Engineer: The surface this antibody Fv covers on aspartate 1-decarboxylase is mostly strand near the C-terminus, with adjoining loops and one side of a helix.

The target sequence is MLMNMLRSLLKSKIHRATVTGGDVNYIGSITIDKKLMDLVDLWSGEEVLVVDNTNGERLVTYAIEGEENSGVIFMNGAAAHKIKKGDSITIIAFAQSETRIKSKVILVGKDNKFVNFLGE

The starting Fv is VH: EVQLVQSGAEVKKPGESLKISCQAFGYDFTEHPVEWIRQMPGQGLEWIGLILAGKSYTNYNENFKGQATLSADKSSSTAYLQWSSLKASDTAMYFCARRRNPWDTSDGFAYWGQGTMVTVSS VL: DVVMTQTPLSLPVTPGEPASISCTSGQSLLDDEGNNYLHWYLQKPGQSPKLLIYKASNRFSGVPDRFSGSGSGTDFTLKISRVEAEDVGVYFCSQALESPITFGQGTKLEIK

Folding the sequences together gives this model.
Amino acid sequence: MLMNMLRSLLKSKIHRATVTGGDVNYIGSITIDKKLMDLVDLWSGEEVLVVDNTNGERLVTYAIEGEENSGVIFMNGAAAHKIKKGDSITIIAFAQSETRIKSKVILVGKDNKFVNFLGE
Amino acid sequence: EVQLVQSGAEVKKPGESLKISCQAFGYDFTEHPVEWIRQMPGQGLEWIGLILAGKSYTNYNENFKGQATLSADKSSSTAYLQWSSLKASDTAMYFCARRRNPWDTSDGFAYWGQGTMVTVSS
Amino acid sequence: DVVMTQTPLSLPVTPGEPASISCTSGQSLLDDEGNNYLHWYLQKPGQSPKLLIYKASNRFSGVPDRFSGSGSGTDFTLKISRVEAEDVGVYFCSQALESPITFGQGTKLEIK
């Protein structure tokens, strides 16, 4: 008898985004341009791992929607101590699944504009 | 088979508007960006922008922002390029193009429409 | 915008001899995973551009093996080991790491 294992699998990834700002006085979260969230199937309230490619920091927070087509990537609350405006970051979400899933991964460029989907 | 079929050539006067089409066949139109590239006579290629109809996402080359508008009709699998006020310098061959697959678009433009020649003259 | 510079702009070649086209990018096209986001296209007379080489060195489906691409970072080369009459046209390099996507000026290959 084969048992299905519940695995934490890559679901969503925004690769090499640039942080557009932050404020330590806001409730902890990461604000992300809603269109970018839509491209990677990321919902408001979803847990995300944020990896700072510039300084090596890693933290867990949750996503909230920012203005569509603004390119906003804004660090709210305590995360703003570690991850600063201008840093290059990767935003990652996982799903719990018994079966393989198809991840959505994008590369963004200047002003956090979509450049490519990346296959995994 | 994947195919992009563009509307026919157009002759326009300065100040007129333009709307050209690119109809997609042989694939799920909503999963792949359609991208627009122009080529002025005897010159190189300029990327205008892209539209991903399934996500209502557009991205424009800054040089054409305010001039070009990209739209799509999902029911007819057709992308459109509009120009609100044409100048003689907008005379060019206009291409639509698509990347090879929807999950990894980093492999360049594998499919191209046949081109739409737009001539703007007085 | 990322400037793409091709040399030469005009390339007359004797049939059966090799040809080489250089493309230089204003910034590195190499990502963290070792991919170079540089592509080559051929536009034959009266036709749309067609993809030849993607990610610097990979031949697209149906492209003859006399075409090869090489290079990394900022400097790239397209080579044709033995030019044939059907190879006439304009060759473009293109970068797809940054928005907007940009192209080289083109190299017109002609048979002398």

Analyst: Every structure and binding outcome here is a computed prediction, not a measurement. Numbering is sequential along each chain. Binder residues carry HC or LC, for heavy or light chain, and untagged residues are the target's.

Engineer: What happens with HC L50V and HC T105V?

Analyst: HC Leu50 packs against Phe114, while HC Thr105 hydrogen-bonds to Asn116 and the Phe117 backbone and rests against that residue. The variant ranks far lower than the start, with no reliable pose. Valine shortens one side chain and removes the other's hydroxyl, and either loss could matter.

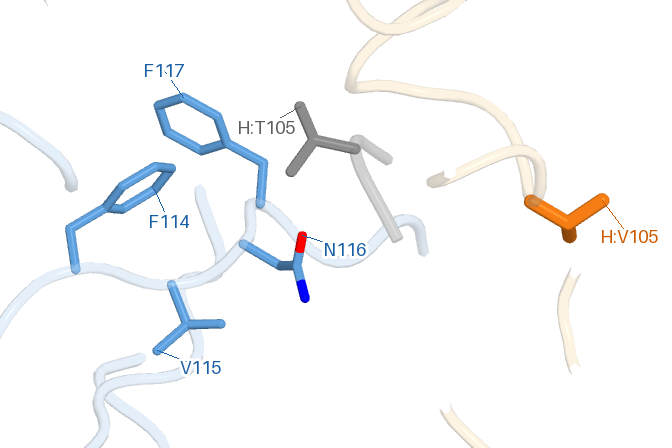
HC T105V is overlaid on the earlier pose near Asn116 and Phe117, with the old side chain gray, the new one orange and target residues blue. Throughout, dashed lines are the polar contacts of just the one model drawn; the discussion ignores those that don't recur across predictions.

Engineer: And LC L97I with LC E98D?

Analyst: In CDR-L3, LC Leu97 grazes Leu107 and Val115. LC Glu98 lies against Gly109 and Lys110, bonding to the latter's backbone. This pair ranks higher and becomes the best design so far. Both new residues keep the same contacts, which leaves the gain unexplained.

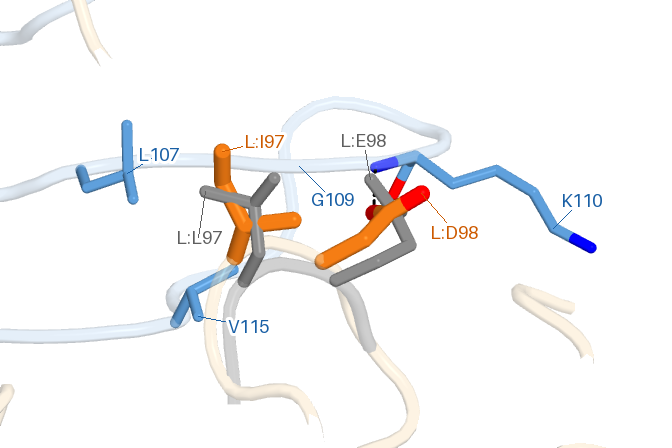
LC L97I and LC E98D are shown with Leu107, Gly109, Lys110 and Val115.

Engineer: Building on that, how about HC Y57D and LC S99Q?

Analyst: HC Tyr57 packs against Lys35, Leu39 and Phe114 and hydrogen-bonds to the Phe114 backbone. LC Ser99 only brushes Lys110 and Lys113 through Val115. These substitutions are predicted to diminish binding sharply, and no dependable pose emerges. Aspartate probably cannot replace a ring bridging helix and strand, though the glutamine may contribute.

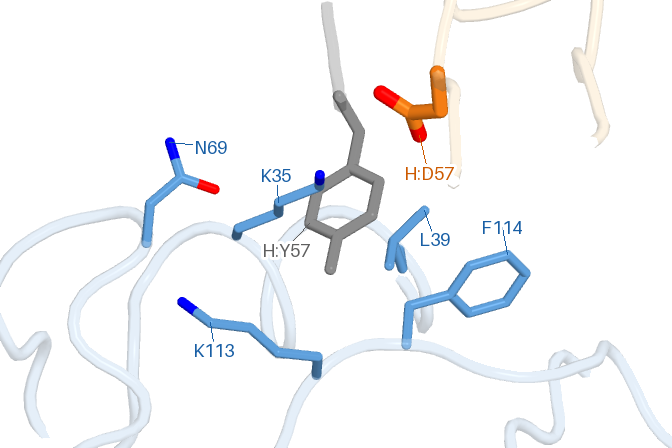
HC Y57D is shown with Lys35, Leu39 and Phe114.

Engineer: What about HC D104L and HC S106Y, in CDR-H3?

Analyst: HC Asp104 sits against Leu118 and Gly119, and HC Ser106 against Asn116. The variant ranks worse. Neither replacement holds a steady contact, and HC Trp103 loses its backbone bond to Gly119. The added bulk may unseat the loop.

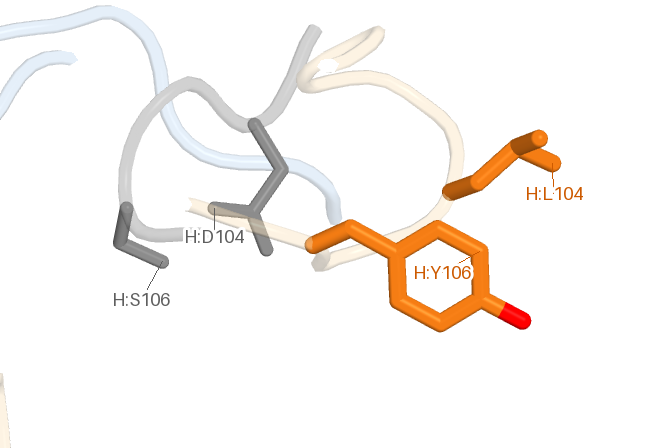
HC D104L and HC S106Y are shown with the old binder overlaid on the new pose.

Engineer: How do HC R99V and LC A96S fare?

Analyst: Both original residues hydrogen-bond to Asn116, LC Ala96 through its backbone. The result ranks lower. Serine preserves that backbone bond, but valine has no lasting contact, so losing arginine's long polar reach is the likelier cause.

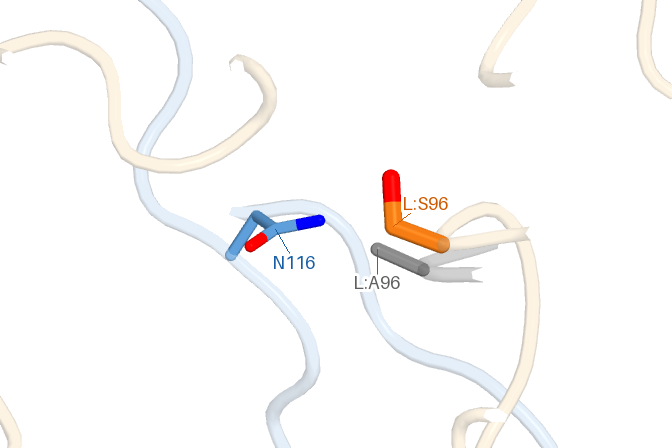
LC A96S is shown beside Asn116.

Engineer: Suppose we pair HC S56R with LC I97Y?

Analyst: HC Ser56 makes a backbone hydrogen bond to Lys35, and LC Ile97 lightly touches Leu107 and Val115. The ranking is essentially unchanged, so neither substitution is kept. Tyrosine bonds to Arg16 and packs against Leu107, while LC Asp98 leaves Gly109. The new arginine retains the backbone bond but brings positive charge near Lys35, possibly offsetting a gain.

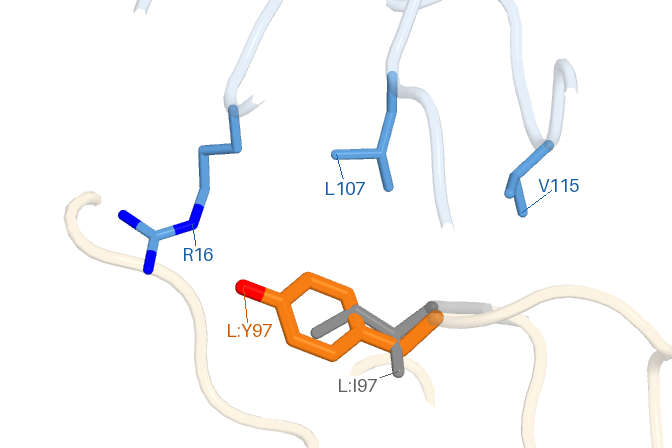
LC I97Y is shown with Arg16, Leu107 and Val115.

Engineer: And LC A96Q together with LC I97Y?

Analyst: LC Ala96 offers Asn116 only a backbone bond, and LC Ile97 still just skims Leu107 and Val115. This combination is predicted to boost binding and is now the best design so far. Glutamine adds a second bond to Asn116, and tyrosine bonds to Arg16 while packing against it and Leu107. HC Arg99 gains a bond to the Val115 backbone, although HC Thr105 releases Asn116 and LC Asp98 leaves Gly109. Longer side chains with polar tips plausibly reach unused partners, but neither earns the credit alone.

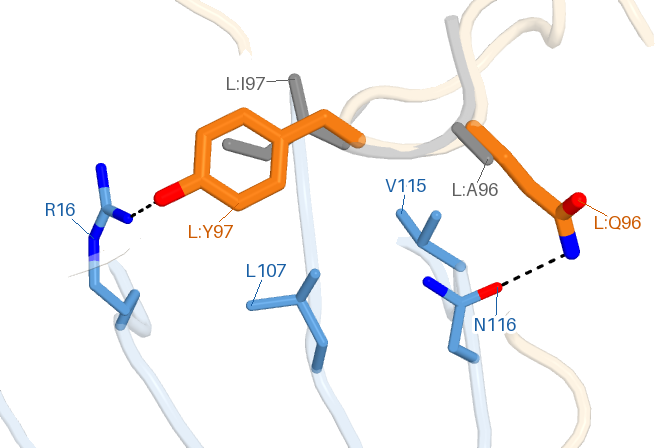
LC A96Q and LC I97Y are shown with Arg16, Leu107, Val115 and Asn116.

Engineer: From there, what do HC R99P and LC D98S do?

Analyst: HC Arg99 bonds to Asn116 and the Val115 backbone, and LC Asp98 to the Lys110 backbone. The variant ranks much worse. Proline makes no stable contact, serine merely grazes Lys110 and Val115, and HC Tyr60 loses a backbone bond to Lys113. Removing polar anchors from both chains probably loosens the fit.

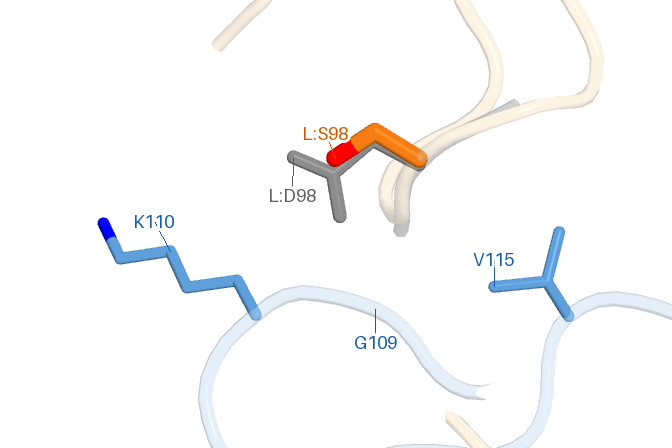
LC D98S is shown with Gly109, Lys110 and Val115.

Engineer: What of HC L50F and LC S99E?

Analyst: HC Leu50 rests on Phe114, and LC Ser99 is in faint contact with Lys110 and Lys113 through Val115. Together the changes rank far lower. Phenylalanine still meets Phe114, and glutamate packs against Lys113 and Val115, without a salt bridge. Crowding is possible, but the contacts do not explain the drop.

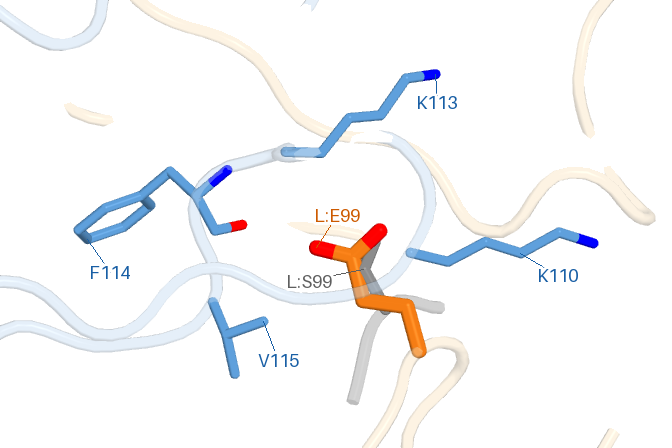
LC S99E is shown with Lys110, Lys113, Phe114 and Val115.

Engineer: How does HC P102G with LC Q96S compare?

Analyst: HC Pro102 hardly reaches Phe117, while LC Gln96 bonds twice to Asn116. Predicted binding diminishes greatly. Serine keeps only the backbone bond, glycine has no steady contact, and HC Arg99 lets go of the Val115 backbone. The missing amide, a floppier CDR-H3, or both could be responsible.

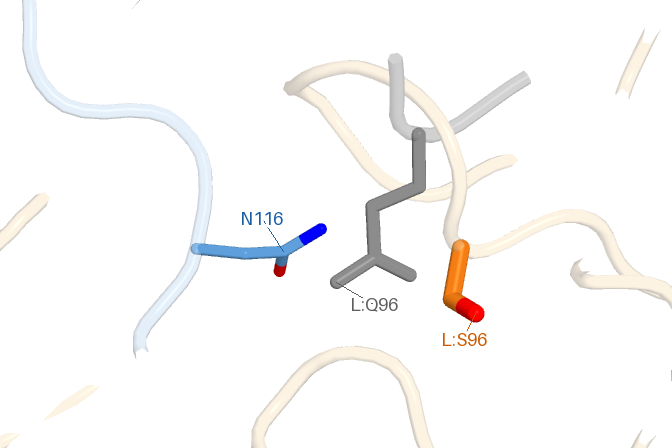
LC Q96S is shown beside Asn116.

Engineer: What if we take HC D104Y and LC S99I?

Analyst: HC Asp104 packs against Leu118 and Gly119 and by now also bonds to the Gly119 backbone. LC Ser99 has only its glancing contacts. This variant ranks far worse. Tyrosine retains just the Gly119 packing, isoleucine presses against Lys113 and Val115, and the HC Tyr60 bond to Lys113 disappears. A new salt bridge from LC Asp1 to Lys110 does not compensate. Both sites may prefer compact residues.

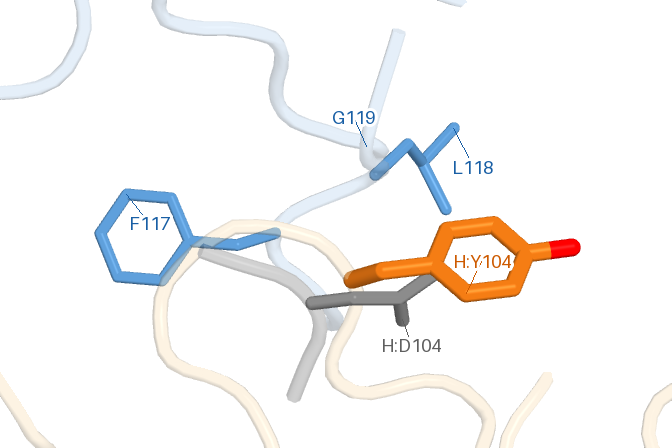
HC D104Y is shown with Phe117, Leu118 and Gly119.

Engineer: And HC Y57D with HC N59E, in CDR-H2?

Analyst: Both original residues bond to the Phe114 backbone. HC Tyr57 also covers Lys35, Leu39 and Phe114, and HC Asn59 leans on Lys113. The pair ranks much lower, without a trustworthy pose. Despite the nearby lysines, carboxylates are probably poor replacements, since they cannot donate hydrogen bonds or match the ring's packing.

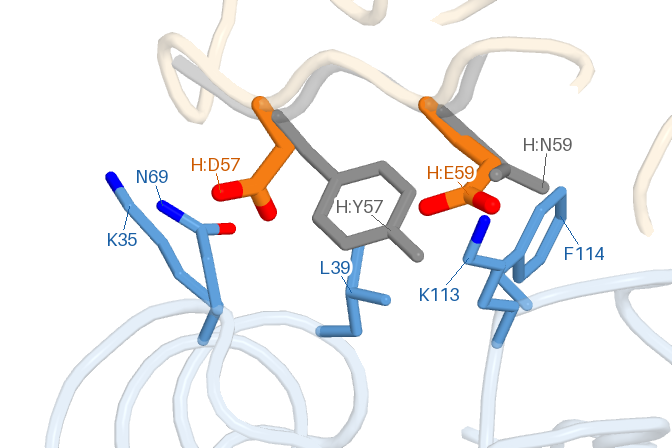
HC Y57D and HC N59E are overlaid on the earlier pose near Lys35, Leu39, Lys113 and Phe114.

Engineer: What comes of HC R99K and LC D98G?

Analyst: HC Arg99 links Asn116 and the Val115 backbone, while LC Asp98 holds the Lys110 backbone. The changes are predicted to diminish binding heavily. Lysine bonds only to Asn116, and glycine just brushes Val115. LC Gln96 loses its extra Asn116 bond, and HC Glu62 its salt bridge with Lys113. Positive charge alone may not replace arginine's branched donor group, though glycine confounds the comparison.

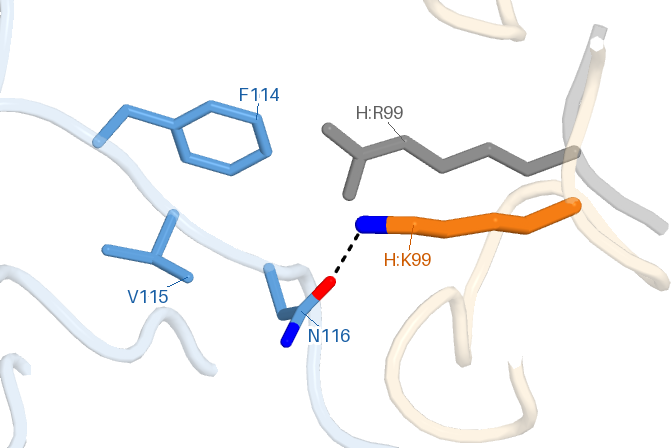
HC R99K is shown with Phe114, Val115 and Asn116.

Engineer: How about HC R99V with LC Y97L?

Analyst: HC Arg99 has those same bonds, and LC Tyr97 bonds to Arg16 and packs against it and Leu107. The variant ranks far below the best design so far. Valine finds no steady partner, while leucine keeps the packing but loses the hydrogen bond. Hydrophobic contact alone seems insufficient across these sites.

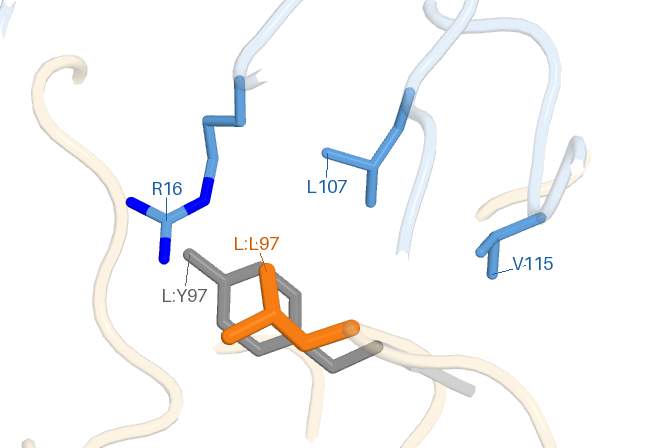
LC Y97L is shown with Arg16, Leu107 and Val115.

Engineer: And HC D104E with LC D98Q?

Analyst: Each aspartate bonds to target backbone, HC Asp104 at Gly119 and LC Asp98 at Lys110, and the former also packs against Leu118 and Gly119. This pair ranks much worse. Both replacements make only fleeting contact, and HC Thr105 loses its bonds to the Phe117 backbone. Extra length may misplace the polar groups, although glutamate at LC 98 did make its bond in the starting design.

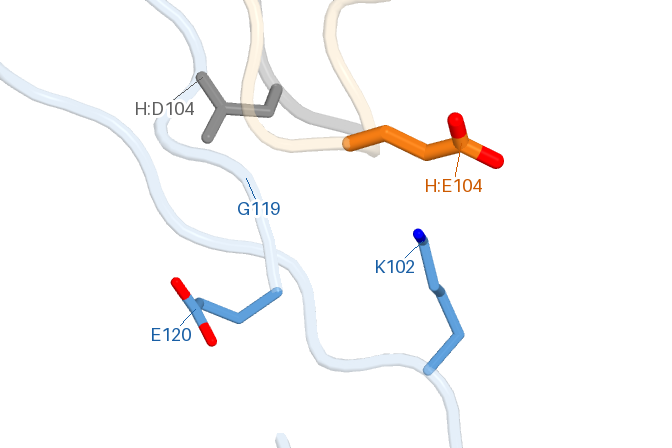
HC D104E is shown with Lys102, Gly119 and Glu120, the old binder overlaid on the new pose.

Engineer: Which design comes out on top, then?

Analyst: The one carrying LC A96Q, L97Y and E98D, with the heavy chain unchanged. It ranks far higher than the start and has a confidently predicted interface.

Its sequence is VH: EVQLVQSGAEVKKPGESLKISCQAFGYDFTEHPVEWIRQMPGQGLEWIGLILAGKSYTNYNENFKGQATLSADKSSSTAYLQWSSLKASDTAMYFCARRRNPWDTSDGFAYWGQGTMVTVSS VL: DVVMTQTPLSLPVTPGEPASISCTSGQSLLDDEGNNYLHWYLQKPGQSPKLLIYKASNRFSGVPDRFSGSGSGTDFTLKISRVEAEDVGVYFCSQQYDSPITFGQGTKLEIK

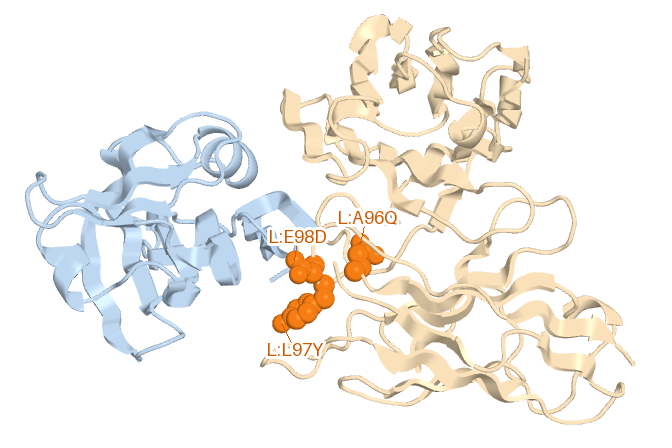
The whole final complex shows the target in pale blue, the binder in pale orange and side chains that differ from the start as orange spheres.

Engineer: What does this target want from a binder?

Analyst: The predictions favor hydrogen bonds along the target backbone from Lys110 to Gly119, supplied by aspartates at LC 98 and HC 104, and by HC Asn59, HC Arg99 and HC Thr105. Asn116 suits long polar partners, HC Arg99 and LC Gln96. Tyrosines combine packing with hydrogen bonding, HC Tyr57 across Lys35, Leu39 and Phe114, and LC Tyr97 at Arg16 and Leu107. Leucines at HC 50 and 52 cover Phe114 and Phe117.

The predictions disfavor acids at HC 57 and 59, replacing HC Arg99, shrinking LC Asp98, and enlarging HC Asp104 or LC Ser99. Because the substitutions all come in pairs, these preferences remain inferences, firmest where a position gives similar outcomes with different partners.